# Antibody substitutions at the surface of a TIGR02391 family protein

The target was a TIGR02391 family protein from Actinomycetes, possibly a single domain of it. The site combined helical surfaces, a short stretch of strand and neighbouring loops, and the binder was an antibody Fv. All structures and binding outcomes were predictions, unsupported by any affinity measurement.

Target sequence: MVQGVGKIDPIANWASITDPKPVVEPDNVLGACDQILGRLEAMVAKAEAEAISLVGVEGMHPVVWGAAGRLWRDGHFRHAVAAAAESLVAALKARTGRNDVAETALWQEVFSERAPAPGKPRLRWPGPSNDREVKTMNDGLRQFAPGVQMTIRNSAAHGTAELEEQAALERLAALSLLASWVDDCELAMAPPADGVSP

Starting design: VH: EVQLQQSGPELVQPGASVKISCKTSGYPPNEPNVHWVKQSHGKSLEWIGGIKGFFGSTSYKQSFKDKATLTVDKSSSTAYMELNSLTSEDSAVYYCATFRSLYWGQGTLVTVSA VL: DILLTQSPAILSVSPGERVSFSCRASQSVGSNLHWFQQRINGSPRLLIEYASNLVSGIPSRFSGSGSGTDFTLTINSVESEDIADYYCQQRRSYPVTFGSGTKLEIK

A model of the two together, with the target as the first chain:
Amino acid sequence: MVQGVGKIDPIANWASITDPKPVVEPDNVLGACDQILGRLEAMVAKAEAEAISLVGVEGMHPVVWGAAGRLWRDGHFRHAVAAAAESLVAALKARTGRNDVAETALWQEVFSERAPAPGKPRLRWPGPSNDREVKTMNDGLRQFAPGVQMTIRNSAAHGTAELEEQAALERLAALSLLASWVDDCELAMAPPADGVSP
Amino acid sequence: EVQLQQSGPELVQPGASVKISCKTSGYPPNEPNVHWVKQSHGKSLEWIGGIKGFFGSTSYKQSFKDKATLTVDKSSSTAYMELNSLTSEDSAVYYCATFRSLYWGQGTLVTVSA
Amino acid sequence: DILLTQSPAILSVSPGERVSFSCRASQSVGSNLHWFQQRINGSPRLLIEYASNLVSGIPSRFSGSGSGTDFTLTINSVESEDIADYYCQQRRSYPVTFGSGTKLEIK
């Protein structure tokens, strides 16, 4: 039973691997081959993980990736996050017809527990309001959506510091999730106040 | 009151394509969030896929992914399903319905002649 | 895919009787199970949404119960207009699936 075999660093011991050995021992040759195979297997696993990660980023919600994609590929990660966040709130404004309130307030209003009113549509998770899962999603979105606006969107738009790729990925994922959930919501509207038929 | 009005029956030859319309009226305009259901004669209902009208995001049952294409025209509040490469196995009534299935279209009979 | 198994395939009852329809899911759907009526040559009509919520305009003789994997639709006093096929549907997981249906006949 050989202890410590995993502590041998093939790079640090390169000379011992490449030099002729005084006694030809089949186990020494097999040991070197095993280490080389282990390195090749790790390199393959890393390449596969990196390929999967790249596909995952491009699979984000179109509102997010359509705005972020070019900036992301060019390595402008903070700007990619800012563009995605701006695209998402612009989509909310377009969907609701609302350009009259601050963006955080708009997120708060659309998910408010108040019923829709003329000019004040709501977003609602699909299903009856008395269903526990529907209530949980509505309550959660009422907190999450303004939170995303306040933390991710505002800081990305006003900051000057570079944003690391991993941190930017996490922010894009949060924006993408919010976009997907907004997409799943139904738009609840009141009838027109003046009673004019279309 | 929400209403879904589908296009009329289709009699088509094998290998052809057909495009079925589903016009939504009522609330809310420009967001025809619908899904499509197939019902072959004497059989149960089979979900084909759905489309969320605001961004046109689609989901499909895997068996229909290469058969059906869902689109939406937001300006006319009309959803569409195109079925390609038709065979006799595609002969059925096709329904559109709102996402929660509260409202259904009247159905569109597609007959693929041998 | 979540398989919905409806039993029995056919129910034959007299007017005024209480009847129950069974739907079993192959895995939990929580409360995301819905019941439909389809009369001959008609479109499906939603009766019960989210296991037990009676849809506006549906007669109060219809009710639903259950959660998880076992669900029941009940008509407490069957009327002749209830002759139809009855289907369950789940939307908890994609793809959306339907049961095979139960035909209600009136003697």

Residues are numbered sequentially along each chain, not by an antibody convention. Each candidate was built from and compared with the reference, the best design so far, which was initially the starting design.

## 1. Heavy-chain p.Arg100Leu

In CDR-H3, Arg100 lay against target Pro126 and formed a salt bridge with Glu186. With leucine, computed binding went down sharply. The complex could not be modelled reliably, perhaps because a shorter, uncharged side chain could not pair with the glutamate.

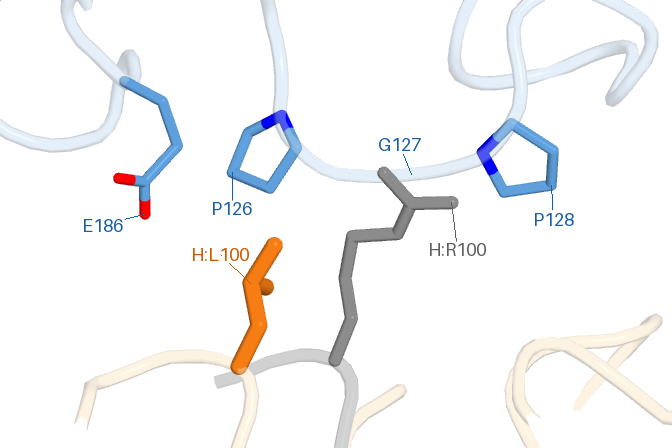
Heavy-chain p.Arg100Leu near target Pro126 and Glu186, with the old side chain gray, the new one orange and target residues blue. Only one of the repeated predictions is pictured each time, with dashes for its possible hydrogen bonds; only those that persist from model to model count as bonds in the text.

## 2. Heavy-chain p.Lys52Leu and light-chain p.Arg92Asp

Heavy-chain Lys52 in CDR-H2 touched target Asp183 and paired with Asp184, while light-chain Arg92 in CDR-L3 paired with Glu133. The candidate came out far behind in the prediction, without a dependable binding orientation. Both substitutions removed positive charge facing acidic residues, so either could have been responsible.

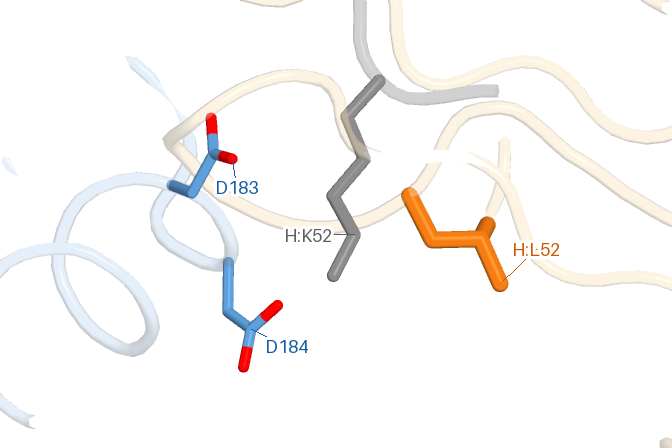
Heavy-chain p.Lys52Leu, overlaid on the earlier pose, beside target Asp183 and Asp184.

## 3. Heavy-chain p.Phe55Tyr

Phe55 in CDR-H2 rested against target His61, Val63, Ala91 and Asp183. Tyrosine was predicted to be harmless but no better, and was not adopted. It kept those contacts and reached Val182, suggesting that the ring mattered and the added hydroxyl offered little.

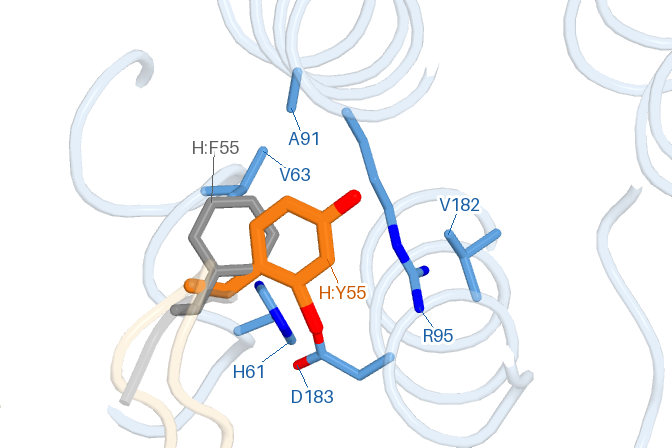
Heavy-chain p.Phe55Tyr among target His61, Val63, Ala91, Val182 and Asp183.

## 4. Light-chain p.Glu49Ile and p.Asn53His

Framework Glu49 had no consistent target contact, and Asn53 in CDR-L2 only grazed target Pro128. Together, the substitutions were predicted to destabilize the complex severely. No reliable pose emerged, and the sparse original contacts did not explain why.

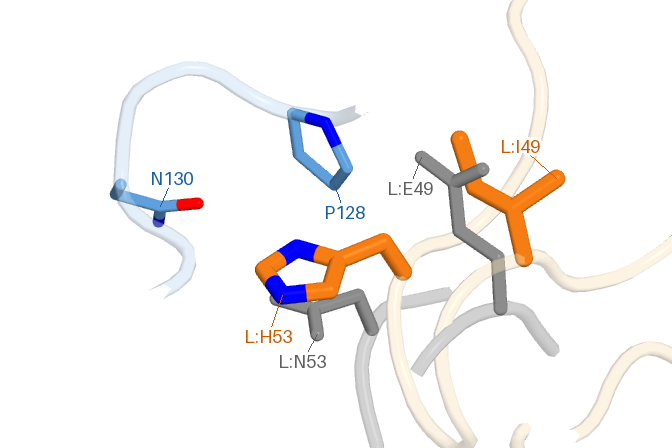
Light-chain p.Glu49Ile and p.Asn53His near target Pro128 and Asn130.

## 5. Heavy-chain p.Pro29Ser and p.Ser57Thr

Pro29 in CDR-H1 brushed target Met189, and Ser57 in CDR-H2 hydrogen-bonded to Asp183. Predicted affinity was higher, and this candidate became the reference. Thr57 kept the hydrogen bond and also met Pro62, while Ser29 lightly touched Leu187 and Met189. Threonine's extra methyl group or a more flexible CDR-H1 may have helped, but the two effects were not separated.

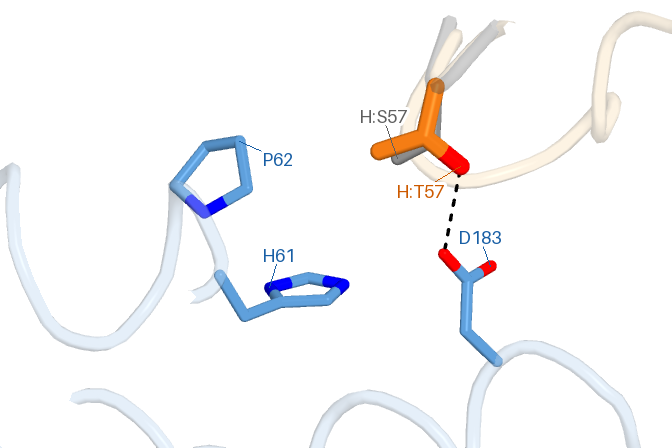
Heavy-chain p.Ser57Thr beside target His61, Pro62 and Asp183, with the old binder overlaid on the new pose.

## 6. Heavy-chain p.Thr58Met

Thr58 in CDR-H2 made no lasting contact with the target. Computed binding went down with methionine. Met58 made none either, but the binder shifted: heavy-chain Phe54 gained hydrophobic contacts, while heavy-chain Glu31 lost its salt bridge to target Arg95. The effect was presumably indirect, through the shape of the loop.

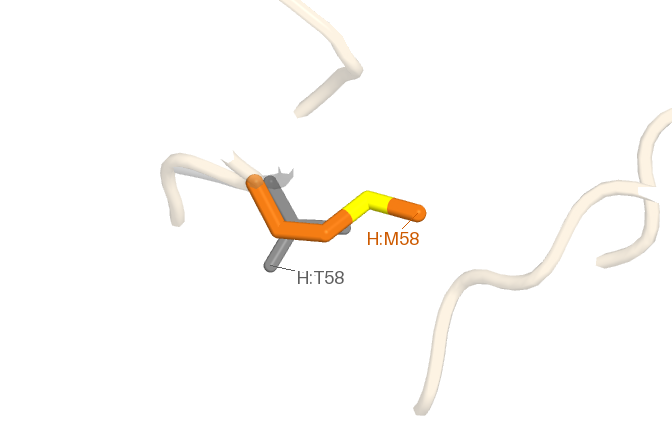
Heavy-chain p.Thr58Met, with no target residue close enough to be drawn.

## 7. Light-chain p.Ser31Arg and p.Tyr94Lys

Ser31 in CDR-L1 hydrogen-bonded to target Asp131, whereas Tyr94 in CDR-L3 had no regular partner. The pair was predicted to be helpful, and both entered the reference.

Arg31 lay along target residues 131–133, forming a salt bridge with Asp131 and a backbone hydrogen bond to Glu133, despite the like charge of Arg132 nearby. Lys94 made no stable contact. As the pose shifted, light-chain Asn53 gained a hydrogen bond to Asp131, and light-chain Arg92 lost its salt bridge. Arginine's fit to this acidic stretch was a plausible explanation, although a contribution from Lys94 could not be excluded.

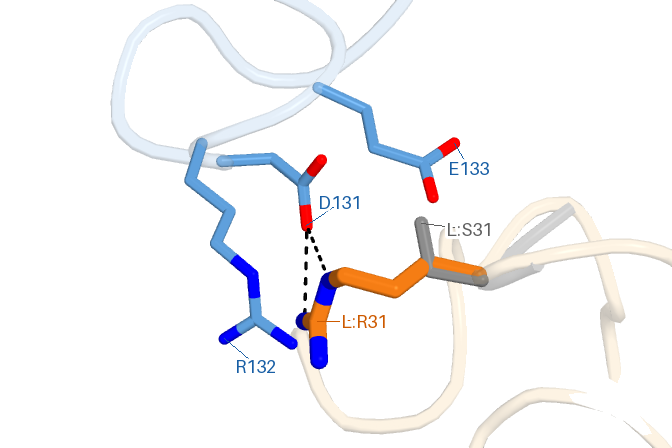
Light-chain p.Ser31Arg beside target Asp131, Arg132 and Glu133.

## 8. Light-chain p.Arg31Gln

The newly installed Arg31 spanned target Asp131, Arg132 and Glu133. With glutamine, predicted affinity was much lower. Gln31 scarcely reached Asp131, and the binder moved, restoring the salt bridge of light-chain Arg92 but breaking that of heavy-chain Arg100. Polarity alone apparently could not replace arginine's charge and reach.

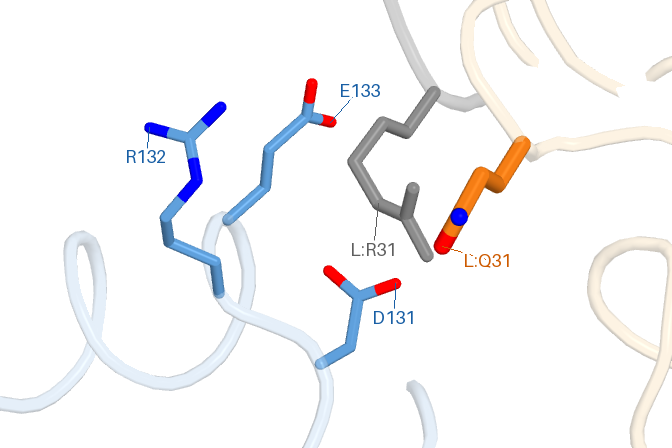
Light-chain p.Arg31Gln beside target Asp131, Arg132 and Glu133.

## 9. Heavy-chain p.Lys52Asp and light-chain p.Lys94Tyr

Heavy-chain Lys52 still touched target Asp183 and paired with Asp184, while light-chain Lys94, here reverted to tyrosine, had no steady partner. Computed binding went down steeply, and no trustworthy pose remained. Repulsion between the new aspartate and the two target aspartates was a likely cause, though the reversion was not tested alone.

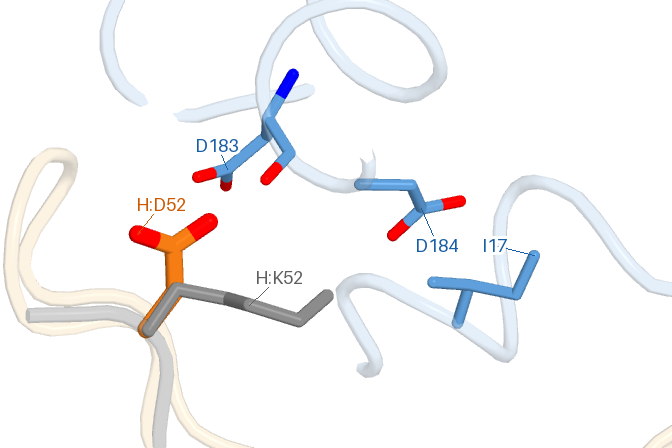
Heavy-chain p.Lys52Asp, overlaid on the earlier pose, near target Asp183 and Asp184.

## 10. Heavy-chain p.Phe55Leu and p.Ser59Pro

Phe55 covered target His61, Val63, Ala91 and Asp183, while Ser59, also in CDR-H2, had no persistent contact. This candidate came out behind in the prediction. In a shifted pose, Leu55 left Ala91, reached Ala179 and Val182, and made a backbone hydrogen bond with Asp183; Pro59 stayed clear of the target. Either the missing ring or proline's backbone constraint could have outweighed the new contacts.

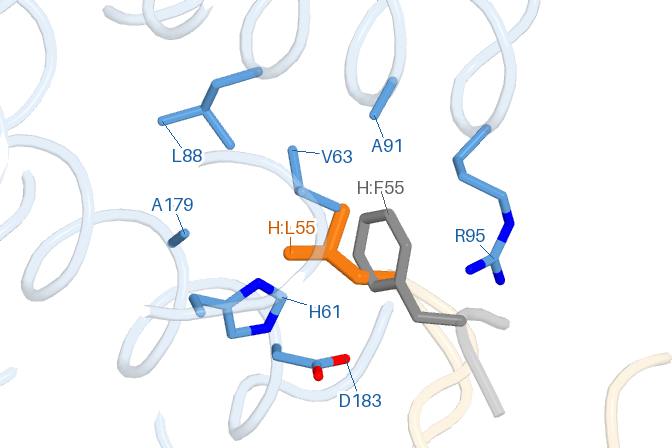
Heavy-chain p.Phe55Leu near target His61, Val63, Ala91, Ala179 and Asp183.

## 11. Heavy-chain p.Ser29Ala and light-chain p.Tyr50Trp

Heavy-chain Ser29 now rested on target Leu187. Light-chain Tyr50 in CDR-L2 hydrogen-bonded to the Pro126 backbone and contacted Gly127, Pro128, Asp131 and Val134. The substitutions were predicted to be very harmful. Ala29 only skimmed Leu187, while Trp50 lay on residues 126–128 without the hydrogen bond, and the pose shifted. The bulkier ring, lacking a hydroxyl, may have fitted poorly, but alanine's share was unknown.

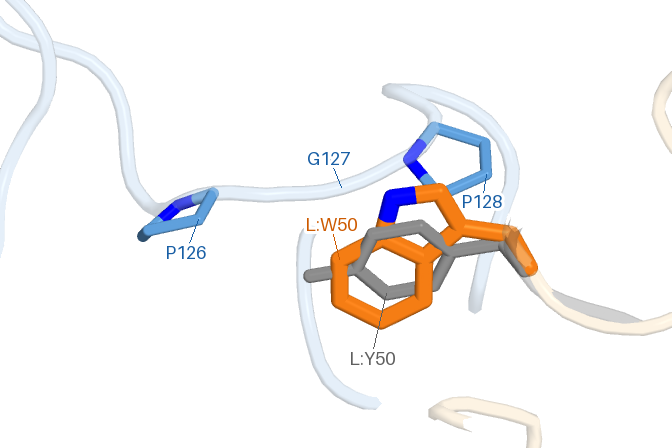
Light-chain p.Tyr50Trp against target Pro126, Gly127 and Pro128.

## 12. Heavy-chain p.Pro28Ala and p.Phe54Ile

Pro28 in CDR-H1 made marginal contact with target Met189, and Phe54 in CDR-H2 leaned on Ala94 and Arg95. Predicted affinity was far lower. The binder adopted a different pose, with Ala28 disengaged and Ile54 touching Arg95, Leu123, Val182 and Leu187 and making backbone hydrogen bonds with Arg95 and Asp183. The flat ring, the rigid proline or both may have maintained the earlier orientation.

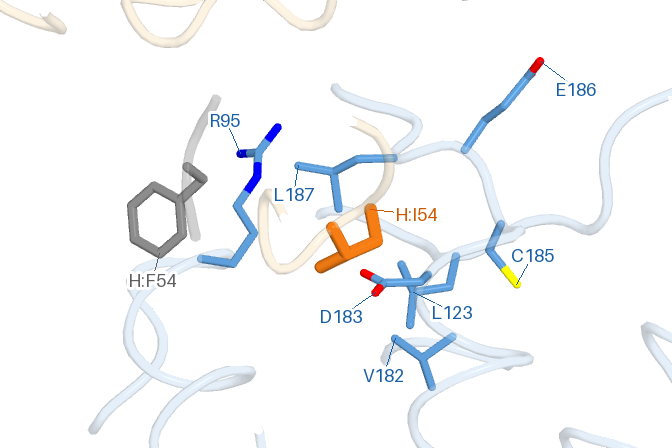
Heavy-chain p.Phe54Ile near target Arg95, Leu123, Val182, Asp183 and Leu187.

## 13. Heavy-chain p.Glu31Ile and light-chain p.Arg31Asp

Heavy-chain Glu31 in CDR-H1 paired with target Arg95 and touched Leu187, while light-chain Arg31 paired with Asp131. The changes were predicted to destabilize the complex greatly, leaving its geometry uncertain. Each removed a salt bridge, and the new aspartate would also have faced acidic residues, so both probably contributed.

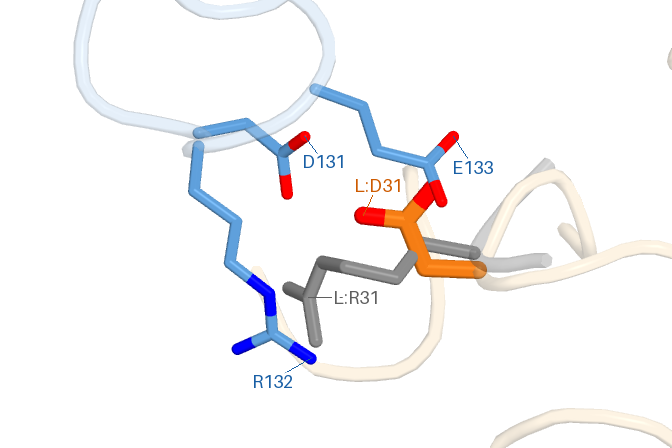
Light-chain p.Arg31Asp, overlaid on the earlier pose, beside target Asp131, Arg132 and Glu133.

## 14. Light-chain p.Asn53His

By this stage, Asn53 lay against target Pro128 and hydrogen-bonded to Asp131. Computed binding went up, and histidine joined the reference. His53 contacted Pro128, Asn130 and Asp131 and hydrogen-bonded to the latter two, while heavy-chain Phe99 gained contact with Pro126. The imidazole ring seemed to combine packing with polar bonding. This cast suspicion on p.Glu49Ile in candidate 4, although the background had since changed.

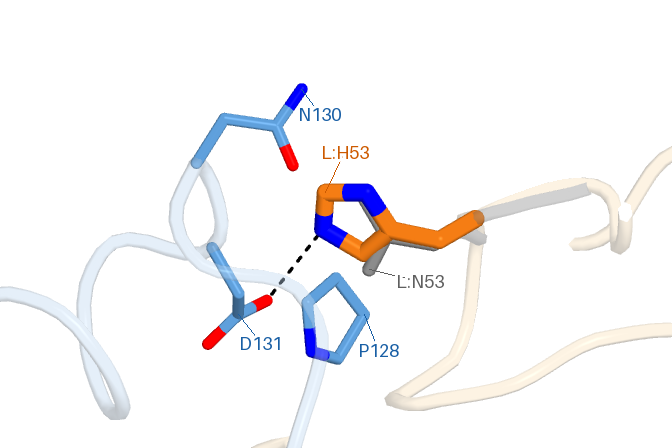
Light-chain p.Asn53His beside target Pro128, Asn130 and Asp131.

## 15. Light-chain p.Tyr50Ile

Tyr50 still bonded to the backbone of target Pro126 and covered Gly127, Pro128, Asp131 and Val134. Isoleucine was predicted to be harmful. It retained only glancing contact with Pro128 and Asp131, and heavy-chain Ser29 lost Leu187 and Met189. Hydrophobicity was apparently no substitute for tyrosine's broad ring and hydroxyl.

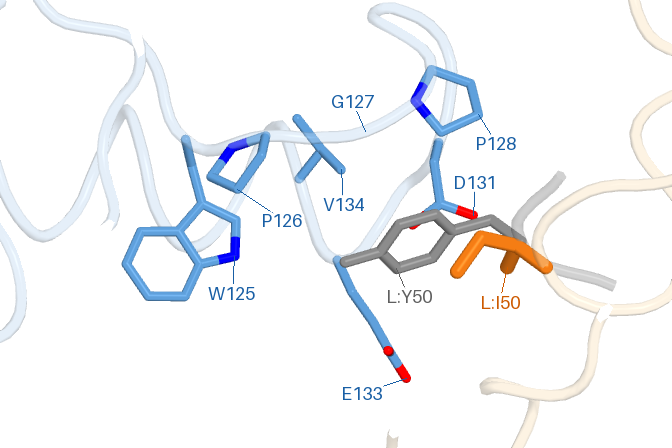
Light-chain p.Tyr50Ile near target Pro126, Pro128, Asp131 and Val134.

## 16. Light-chain p.Tyr50Thr

The same tyrosine, with its hydrogen bond to target Pro126 and broad loop contact, was next replaced by threonine. Predicted affinity was lower than for the reference. Thr50 touched Pro128 and Asp131 but lost the hydrogen bond, probably because its hydroxyl sat on too short a side chain.

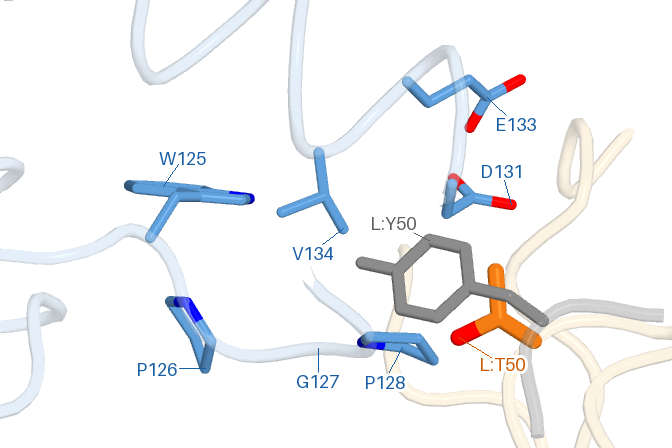
Light-chain p.Tyr50Thr near target Pro126, Pro128, Asp131 and Val134.

## 17. Heavy-chain p.Phe55Met and light-chain p.Asn32Arg

Heavy-chain Phe55 retained its contacts with target His61, Val63, Ala91 and Asp183, while light-chain Asn32 in CDR-L1 just reached Glu133. The prediction placed this candidate behind. Arg32 formed a salt bridge with Glu133, but Met55 touched only Val63. Lost aromatic packing may have outweighed the new ion pair, though neither substitution was examined alone.

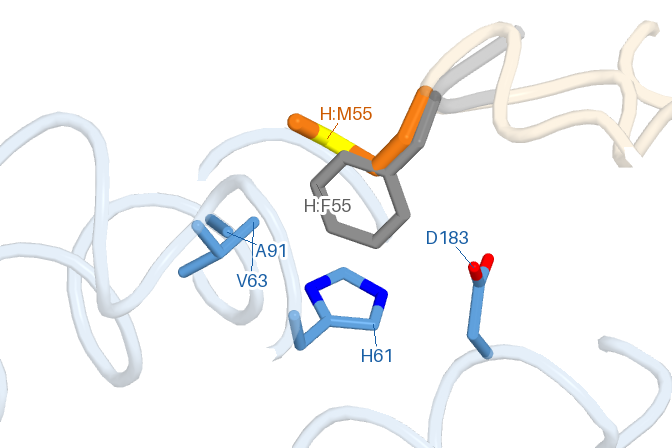
Heavy-chain p.Phe55Met near target His61, Val63, Ala91 and Asp183.

## The final design and the target's preferences

Candidate 14 was the best overall, coming out far ahead of the starting design in the prediction, with a confidently modelled interface. It carried heavy-chain p.Pro29Ser and p.Ser57Thr and light-chain p.Ser31Arg, p.Asn53His and p.Tyr94Lys.

Final design: VH: EVQLQQSGPELVQPGASVKISCKTSGYPSNEPNVHWVKQSHGKSLEWIGGIKGFFGTTSYKQSFKDKATLTVDKSSSTAYMELNSLTSEDSAVYYCATFRSLYWGQGTLVTVSA VL: DILLTQSPAILSVSPGERVSFSCRASQSVGRNLHWFQQRINGSPRLLIEYASHLVSGIPSRFSGSGSGTDFTLTINSVESEDIADYYCQQRRSKPVTFGSGTKLEIK

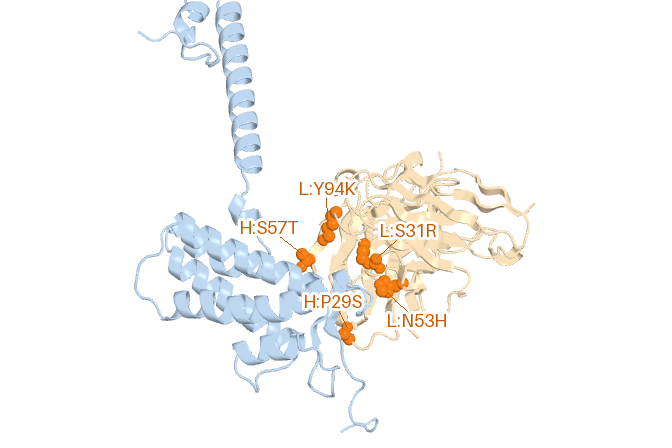
The final complex, with the target pale blue, the binder pale orange and side chains differing from the start shown as orange spheres.

At the target loop beginning around Pro126, the predictions favored light-chain Tyr50 for its ring and hydroxyl, His53 for hydrogen bonds to Asn130 and Asp131, and the long, positive Arg31 for Asp131. Heavy-chain Arg100 linked this loop to Glu186. Single substitutions supported all four choices.

Across the helical surface, the predictions favored an aromatic residue at heavy-chain position 55. With less direct evidence, they also favored heavy-chain Phe54 and acidic Glu31 against target Arg95, and Lys52 and hydroxyl-bearing Thr57 beside Asp183.

The changes to avoid, on this computed evidence, were removing positive charge opposite the target's acidic residues, trading interface rings for aliphatic or small side chains, and assuming that a position without target contacts, such as heavy-chain Thr58, could be altered freely.